Designing a minibinder against a bacterial DUF1508 domain-containing protein

The target is a bacterial DUF1508 domain-containing protein, or possibly one domain of it: MGKFVIYRKNSGYDFHLKAANGETIGTSEIYTKKDACVDGIESVIRCAEAAKIEDQTVRGYLAQKNPKFEIYQEQKGGYCFRLLEKSGQMILESQAYTAKASCRNGIRSVRVNAPSAEVEMDEIQ

The starting design is an 88-residue minibinder: SEEEYRLYEKLQEGFDLIAFYKQKNPEVSDDEVFQALKEAALKLKEEHGLSYEELIRLAEAAYEAGDPAERKHYARLLEYLRAQKAAQ

Predicted starting complex, target first:
Amino acid sequence: MGKFVIYRKNSGYDFHLKAANGETIGTSEIYTKKDACVDGIESVIRCAEAAKIEDQTVRGYLAQKNPKFEIYQEQKGGYCFRLLEKSGQMILESQAYTAKASCRNGIRSVRVNAPSAEVEMDEIQ
Amino acid sequence: SEEEYRLYEKLQEGFDLIAFYKQKNPEVSDDEVFQALKEAALKLKEEHGLSYEELIRLAEAAYEAGDPAERKHYARLLEYLRAQKAAQ
């Protein structure tokens, strides 16, 4: 069972979506308020299942409407995804993957884990 | 179209699982990868009543979306599917 874990940071809060094995699937931006962080979690849950994938690494890719997942290559050549909500705000971003198939599997993991994930506050502050 | 996009995602999902399995099990041969890809593609064709033309378009999209290592396997699948279409 996947979970969202909220972490308190010096400048606010972020959340991680974790798979059942404890690995982080994606992380949020930092929110200044906890309520905004919780709203971000709800947005991931609302968007993840229906959001289409815009693979920006494909020549001539077709733009998708928000909400969407974007796949892009980072400076070192790894593949990353990010989830944009309807407004275009980024609400979840992945680590870099060496294989694009792994990046797409990460998106699938978000879709599978987010709808049923419980929300936890990290006890270590 | 929306329907074609959903079918493409289903095909790509099956291909990604095979690629992930090969990555974790390097002793899996190229022939075994091809047979798995073929099985996944033909299953999708049967389940959704696709023509070979329709299936080839979806596989071409997967080829375009693949990294170089994946593309060599998808190219072999496309050769097979095009031969099957030609034999109709």

Nothing here is measured in a lab: both the structures and the effects of the swaps are computed predictions.

1. The first trial is Y5D, in the binder's helix 1, where Tyr5 rests against target Lys52 and hydrogen-bonds to the backbone of target Ile53. Predicted affinity falls sharply, and the starting design remains the running best. The variant has no reliable placement on the target. Aspartate might seem a natural partner for lysine, but it is probably too short to replace either the ring's packing or the hydroxyl's reach.

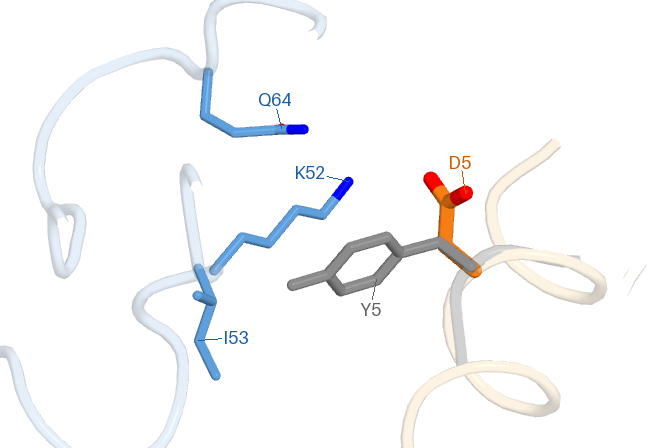
Y5D overlaid on the earlier pose, with the old side chain in gray, the new one in orange, and target Lys52, Ile53 and Gln64 in blue. Throughout, dashed lines are the polar contacts of just the one model drawn; only those that persist from model to model count as bonds in the text.

2. E70Q changes a glutamate in the binder's helix 4 that forms a salt bridge with target Arg104. The swap is predicted to be very damaging and is dropped. No convincing complex emerges. Glutamine has nearly the same shape as glutamate, so the missing negative charge is the likely cause.

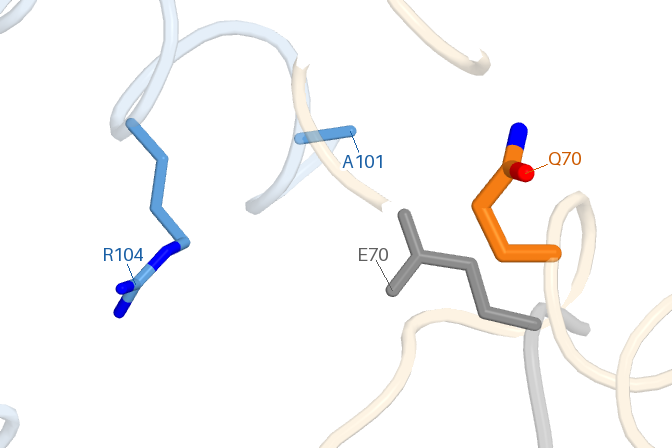
E70Q, shown with target Ala101 and Arg104.

3. Back in helix 1, E13N replaces binder Glu13, which lies against target Arg108. The variant badly underperforms the running best in silico, and its position on the target becomes uncertain. Shorter and neutral, asparagine probably gives up both contact with the arginine and attraction to its charge.

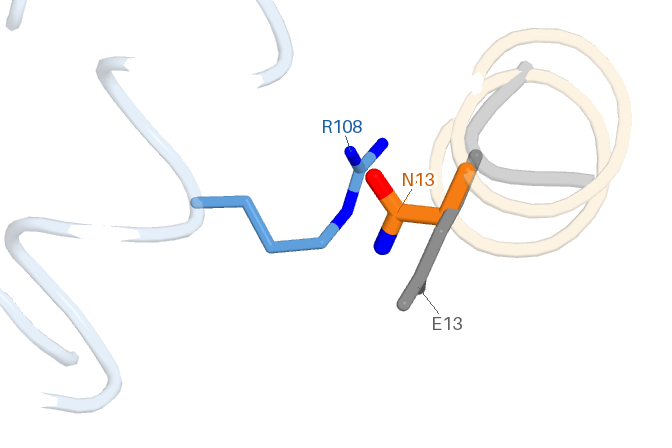
E13N overlaid on the earlier pose, beside target Arg108.

4. D16F puts an aromatic ring into helix 1. Binder Asp16 sits against target Ala101 and Arg104 and forms salt bridges with both Arg104 and Arg108. The predicted effect is strongly negative, so aspartate stays. The variant cannot be docked with confidence, plausibly because phenylalanine cannot balance the charge of two neighboring arginines.

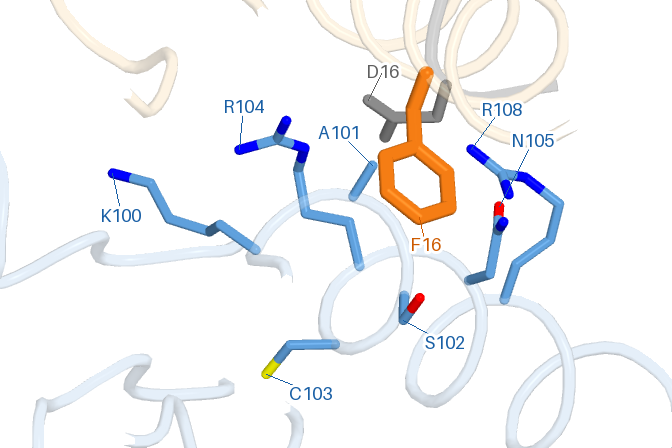
D16F overlaid on the earlier pose, among target residues including Ala101, Arg104, Asn105 and Arg108.

5. E9A trims binder Glu9, the helix 1 residue that makes a salt bridge with target Arg111. This design is predicted to bind far more weakly and is set aside. It finds no well-defined binding position. A methyl group has neither the reach nor the charge to pair with the arginine, which may explain the loss.

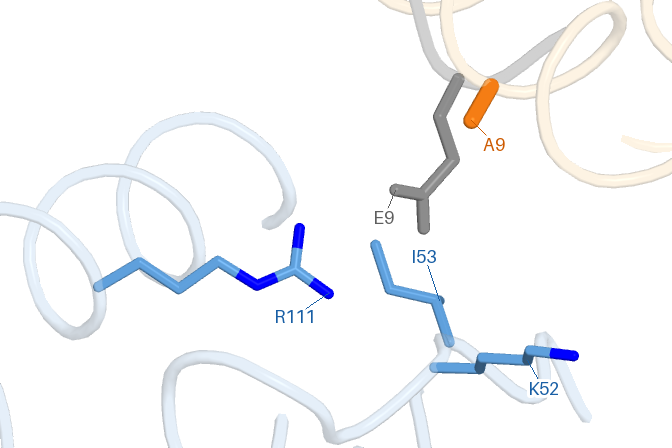
E9A, shown with target Lys52, Ile53 and Arg111.

6. H73A removes a ring from the binder's helix 4, at a position with no consistent target contact. Predicted affinity rises, and this variant becomes the running best. Ala73 makes no regular contact either, but the interface changes elsewhere. Binder Phe15 now meets target Ala101, binder Asp67 leans on target Lys100, and binder Asp16 gains a backbone hydrogen bond to target Asn105, while binder Ala65 loses its backbone hydrogen bond to target Arg104. The benefit looks indirect, perhaps arising from how the binder's helices settle together.

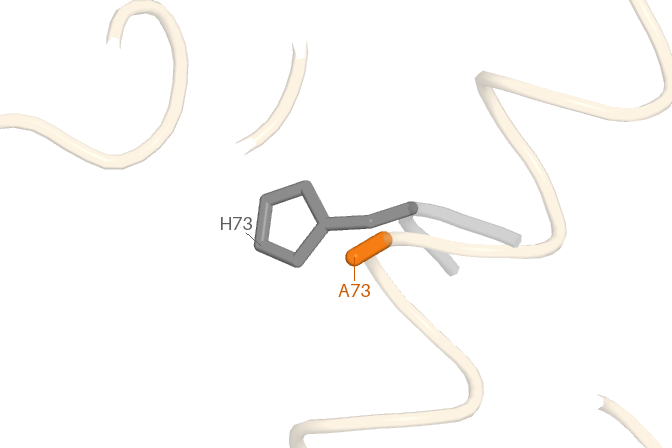
H73A, with no target residue close enough to draw.

7. E70Q is tried again, now on the design carrying H73A, where binder Glu70 still has its salt bridge with target Arg104. Predicted affinity falls steeply, and glutamate is retained. Gln70 only grazes target Lys100, and the binder shifts. Its Glu2 and Tyr5 pick up contacts with target Leu62, Asp55 and Tyr61, but its Glu13, Phe15 and Asp16 lose contacts with target Arg108, Ala101 and Asn105, respectively. The charge at position 70 seems to help hold the binder in register.

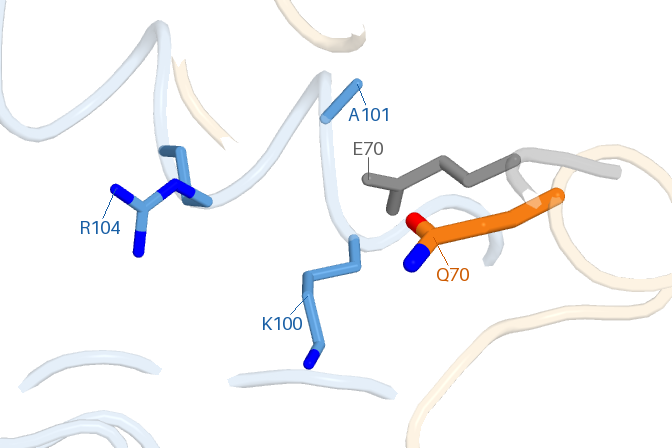
E70Q, shown with target Lys100, Ala101 and Arg104.

8. D67S alters the loop between the binder's helices 3 and 4. There Asp67 nestles against target Tyr79 and Lys100 and hydrogen-bonds to the backbone of that lysine. The swap is predicted to be severely damaging and is not kept. No dependable bound arrangement remains. Serine can form hydrogen bonds, but its shorter reach and lack of charge probably suit this spot poorly.

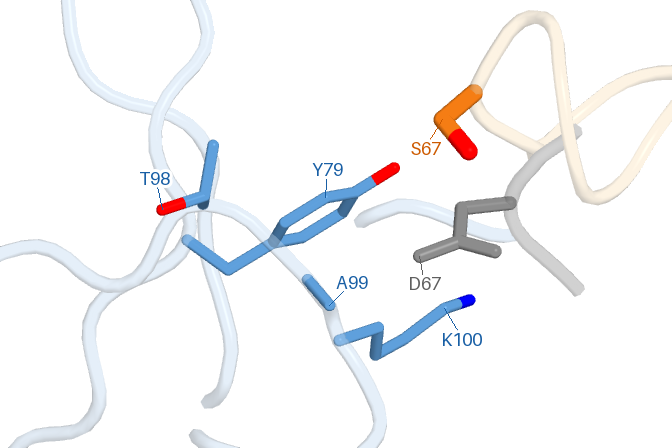
D67S, shown with target Tyr79, Thr98, Ala99 and Lys100.

9. D67P puts proline in place of the same loop aspartate, with its contacts to target Tyr79 and Lys100. In silico, the variant underperforms the running best by a wide margin and cannot be placed reliably. Proline's side chain cannot accept a hydrogen bond, and it may also reshape the loop. Together with the serine result, this suggests that the site depends on the carboxylate.

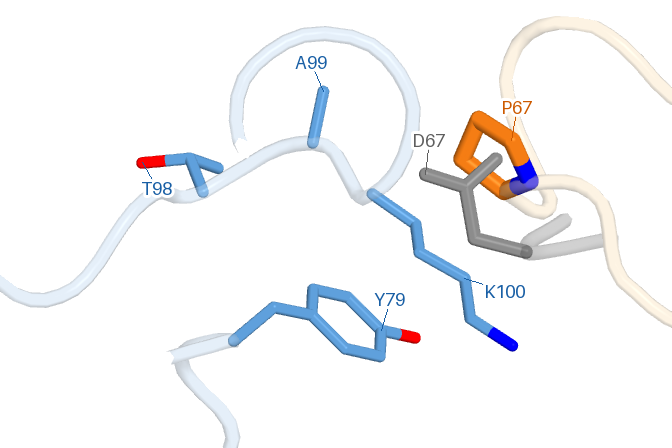
D67P overlaid on the earlier pose, near target Tyr79, Thr98, Ala99 and Lys100.

10. A65L enlarges binder Ala65, a helix 3 residue that makes a backbone hydrogen bond to target Lys100. The predicted effect is large and negative, so alanine stays. The complex no longer has a clear geometry. Leucine offers the same backbone atoms, so its bulk is the likely problem, perhaps preventing the close approach that the bond requires.

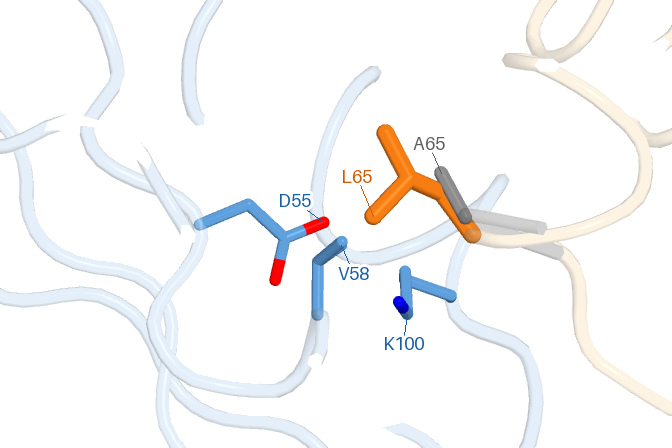
A65L overlaid on the earlier pose, near target Asp55, Val58 and Lys100.

11. Q84R adds a positive charge near the end of the binder's helix 4, where Gln84 has no lasting contact with the target. The swap is predicted to be tolerated, with essentially no change, and the running best stays as it is. Arg84 also forms no stable contact, so its charge is presumably too far from the interface to matter.

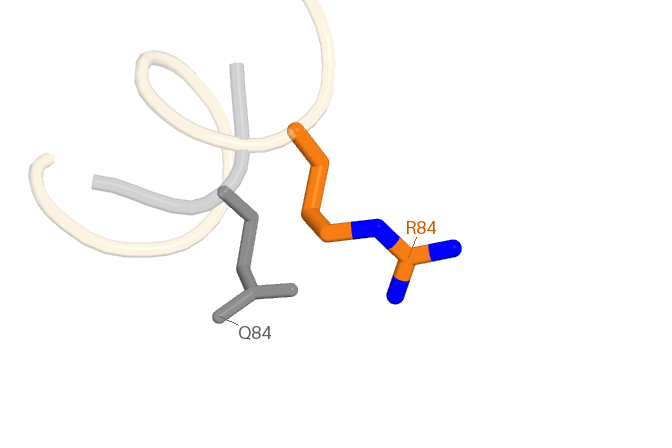
Q84R, with no target residue within drawing range.

12. A75G strips the methyl group from binder Ala75, another helix 4 residue without a regular partner on the target. The variant outperforms the running best in silico, so A75G is carried forward alongside H73A. Gly75 does not engage the target itself, but binder Glu70 gains a hydrogen bond to the backbone of target Ala101. Glycine usually destabilizes helices, yet here a little extra room or flexibility may let helix 4 adjust its fit.

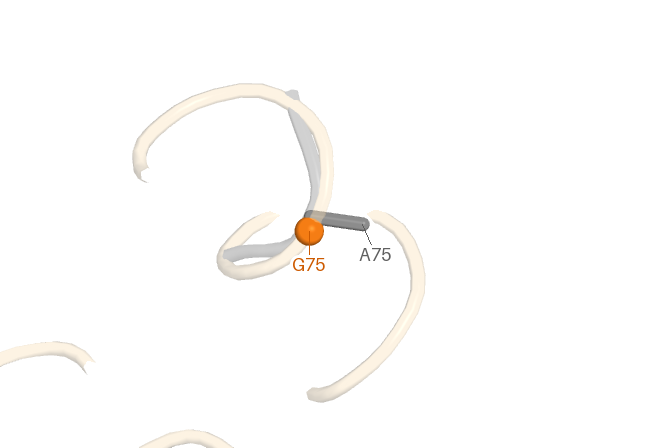
A75G, with no target residue near enough to appear.

13. F20I exchanges a ring for a branched side chain in helix 1, where binder Phe20 only brushes target Asn105. The variant is predicted to bind much more weakly and is discarded. Ile20 still brushes Asn105, but the binder moves: its Asp16 loses the backbone hydrogen bond to that residue, and its Asp67 no longer rests on target Tyr79 and Lys100. The light contact at position 20 does not explain so large an effect. The ring may help support the shape of the binding face.

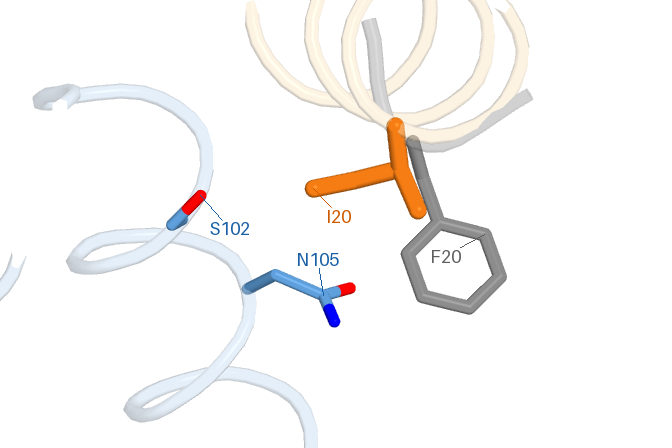
F20I, shown with target Ser102 and Asn105.

14. D16F returns, this time with H73A and A75G in place. Binder Asp16 touches target Ala101 and Arg104, pairs with the charges of Arg104 and Arg108, and has a backbone hydrogen bond to Asn105. Predicted affinity falls far below that of the running best. Phe16 lies against target Lys100, Ala101 and Arg104 in a shifted complex. New contacts appear, including a salt bridge from binder Glu9 to target Arg104, but binder Gln12, Glu13 and Phe15 lose their packing. The new contacts apparently cannot make up for the aspartate's salt bridges.

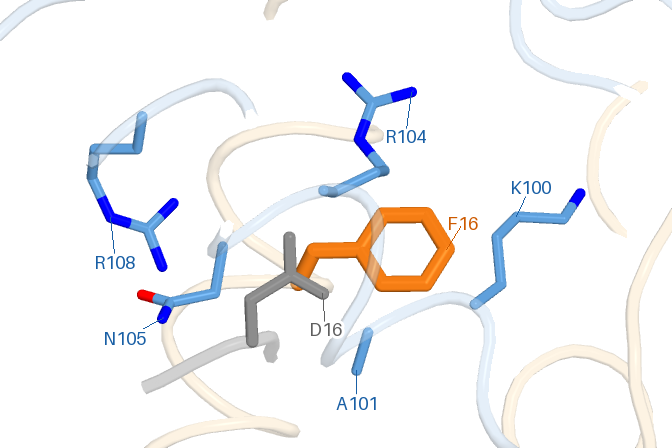
D16F, shown with target Lys100, Ala101, Arg104, Asn105 and Arg108.

15. D16A cuts the same aspartate, the partner of target Arg104 and Arg108, down to a methyl group. The swap is predicted to be highly damaging and is rejected. It leaves no trustworthy model of the complex. Since a small and a large nonpolar residue both fare poorly here, the loss of the carboxylate is a better explanation than crowding.

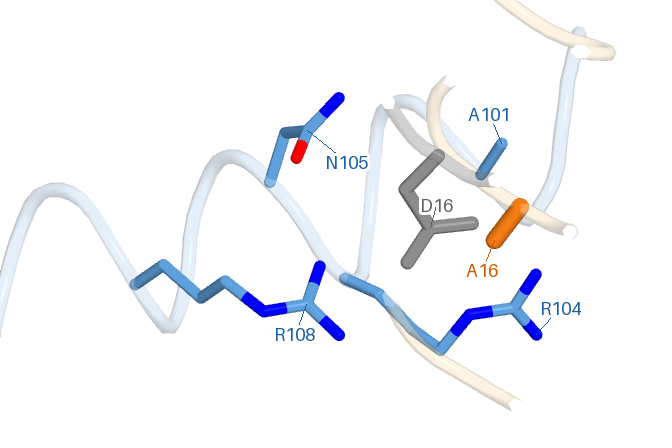
D16A overlaid on the earlier pose, with target Ala101, Arg104, Asn105 and Arg108.

16. Q23L makes a helix 1 position hydrophobic. Binder Gln23 hydrogen-bonds to target Ser102 in the starting design but only skims it in the running best. The variant heavily underperforms in silico, and glutamine is kept. Its binding position is unresolved. A polar side chain may be preferred near the serine, though such a faint contact does not account for the size of the drop.

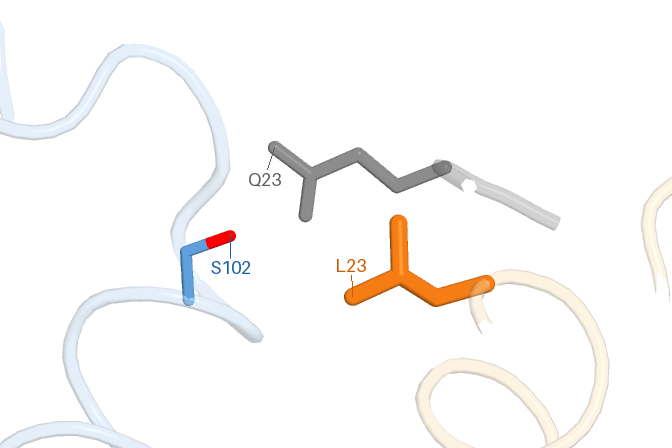
Q23L, shown with target Ser102.

17. E9Q neutralizes binder Glu9, which by now makes only glancing contact with target Ile53, Arg108 and Arg111. The predicted effect is strongly negative, leaving the running best unchanged. Gln9 hydrogen-bonds to target Gln64 and the backbone of target Ile53, and the binder repositions. Its Tyr5 loses hold of target Lys52 and Ile53, and its Asp16 loses the bond to target Asn105. As with alanine here, the missing charge is the likely cause, and new hydrogen bonds do not guarantee a better interface.

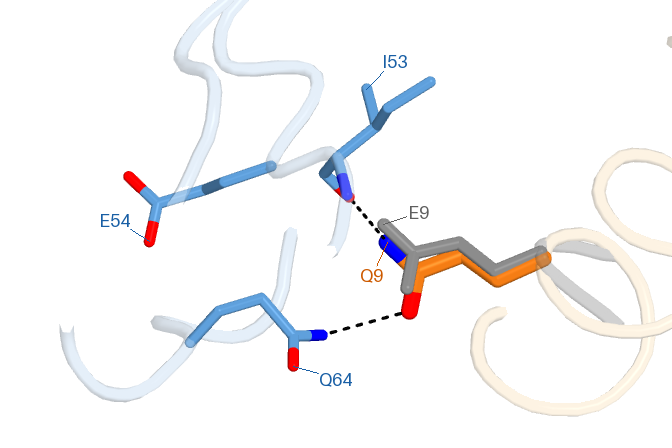
E9Q, with the old binder overlaid on the new pose, near target Ile53, Glu54 and Gln64.

18. A59V adds bulk in the binder's helix 3, where Ala59 has no persistent contact with the target. The variant is predicted to bind more tightly and becomes the running best. Val59 stays out of the interface, but binder Phe20 now settles against target Ala101, Ser102 and Asn105. In exchange, binder Phe15 leaves target Ala101, and binder Asp16 gives up its packing against target Arg104 and its backbone hydrogen bond to Asn105, while keeping both salt bridges. Valine may alter the packing between helices in a way that presents Phe20 better.

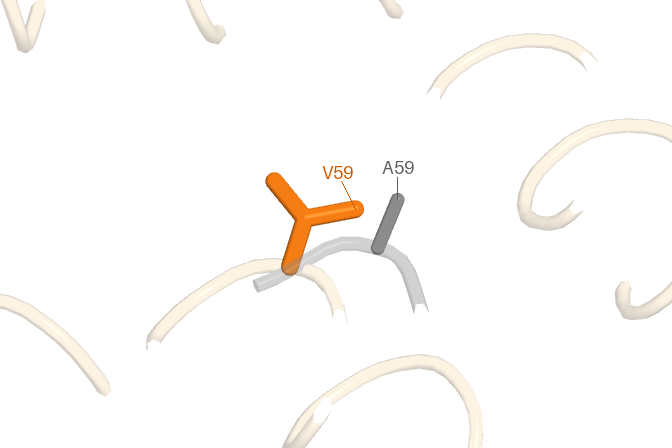
A59V, with no target residue close enough to show.

The best design overall carries H73A, A75G and A59V, and is predicted to bind far more tightly than the start, with a confidently modelled interface: SEEEYRLYEKLQEGFDLIAFYKQKNPEVSDDEVFQALKEAALKLKEEHGLSYEELIRLVEAAYEAGDPAERKAYGRLLEYLRAQKAAQ

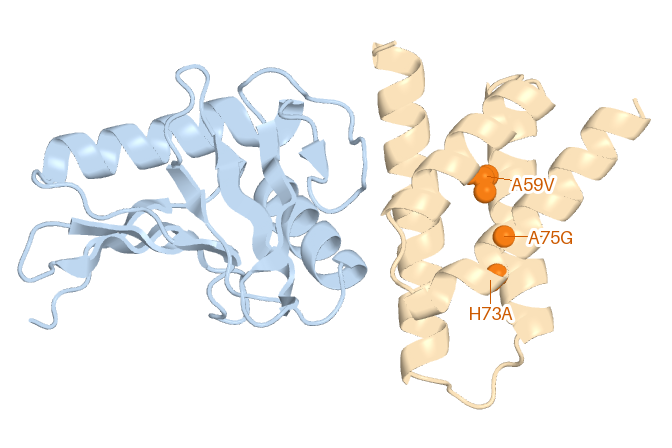
The whole final complex, with the target in pale blue, the binder in pale orange and the side chains that differ from the start as orange spheres.

The predictions favor a binder that brings acidic side chains to the target's row of helical arginines. Binder Asp16 forms salt bridges with target Arg104 and Arg108, binder Glu9 pairs with target Arg111, and binder Gln12 and Glu13 lie against Arg104 and Arg108, respectively. In the binder's loop, Asp67 fits against target Ala99 and Lys100 and hydrogen-bonds to the backbone of Lys100 and Ala101. Glutamate is also favored over glutamine at binder position 70, although its salt bridge is not among the final contacts.

Around these charges, the predictions favor aromatic rings and a close fit. Binder Tyr5 holds target Lys52 and Ile53, next to a salt bridge from binder Glu2 to Lys52, and binder Phe20 covers target Ala101, Ser102 and Asn105. A small residue seems to suit binder position 65, which makes backbone hydrogen bonds to target Lys100 and Arg104, and a polar one seems to suit position 23. The swaps to avoid are those that neutralize the interface acids, remove either ring, add bulk at 65 or make 23 hydrophobic. Every predicted gain here comes from a position outside the interface, which favors keeping the contact residues and exploring the helices that support them.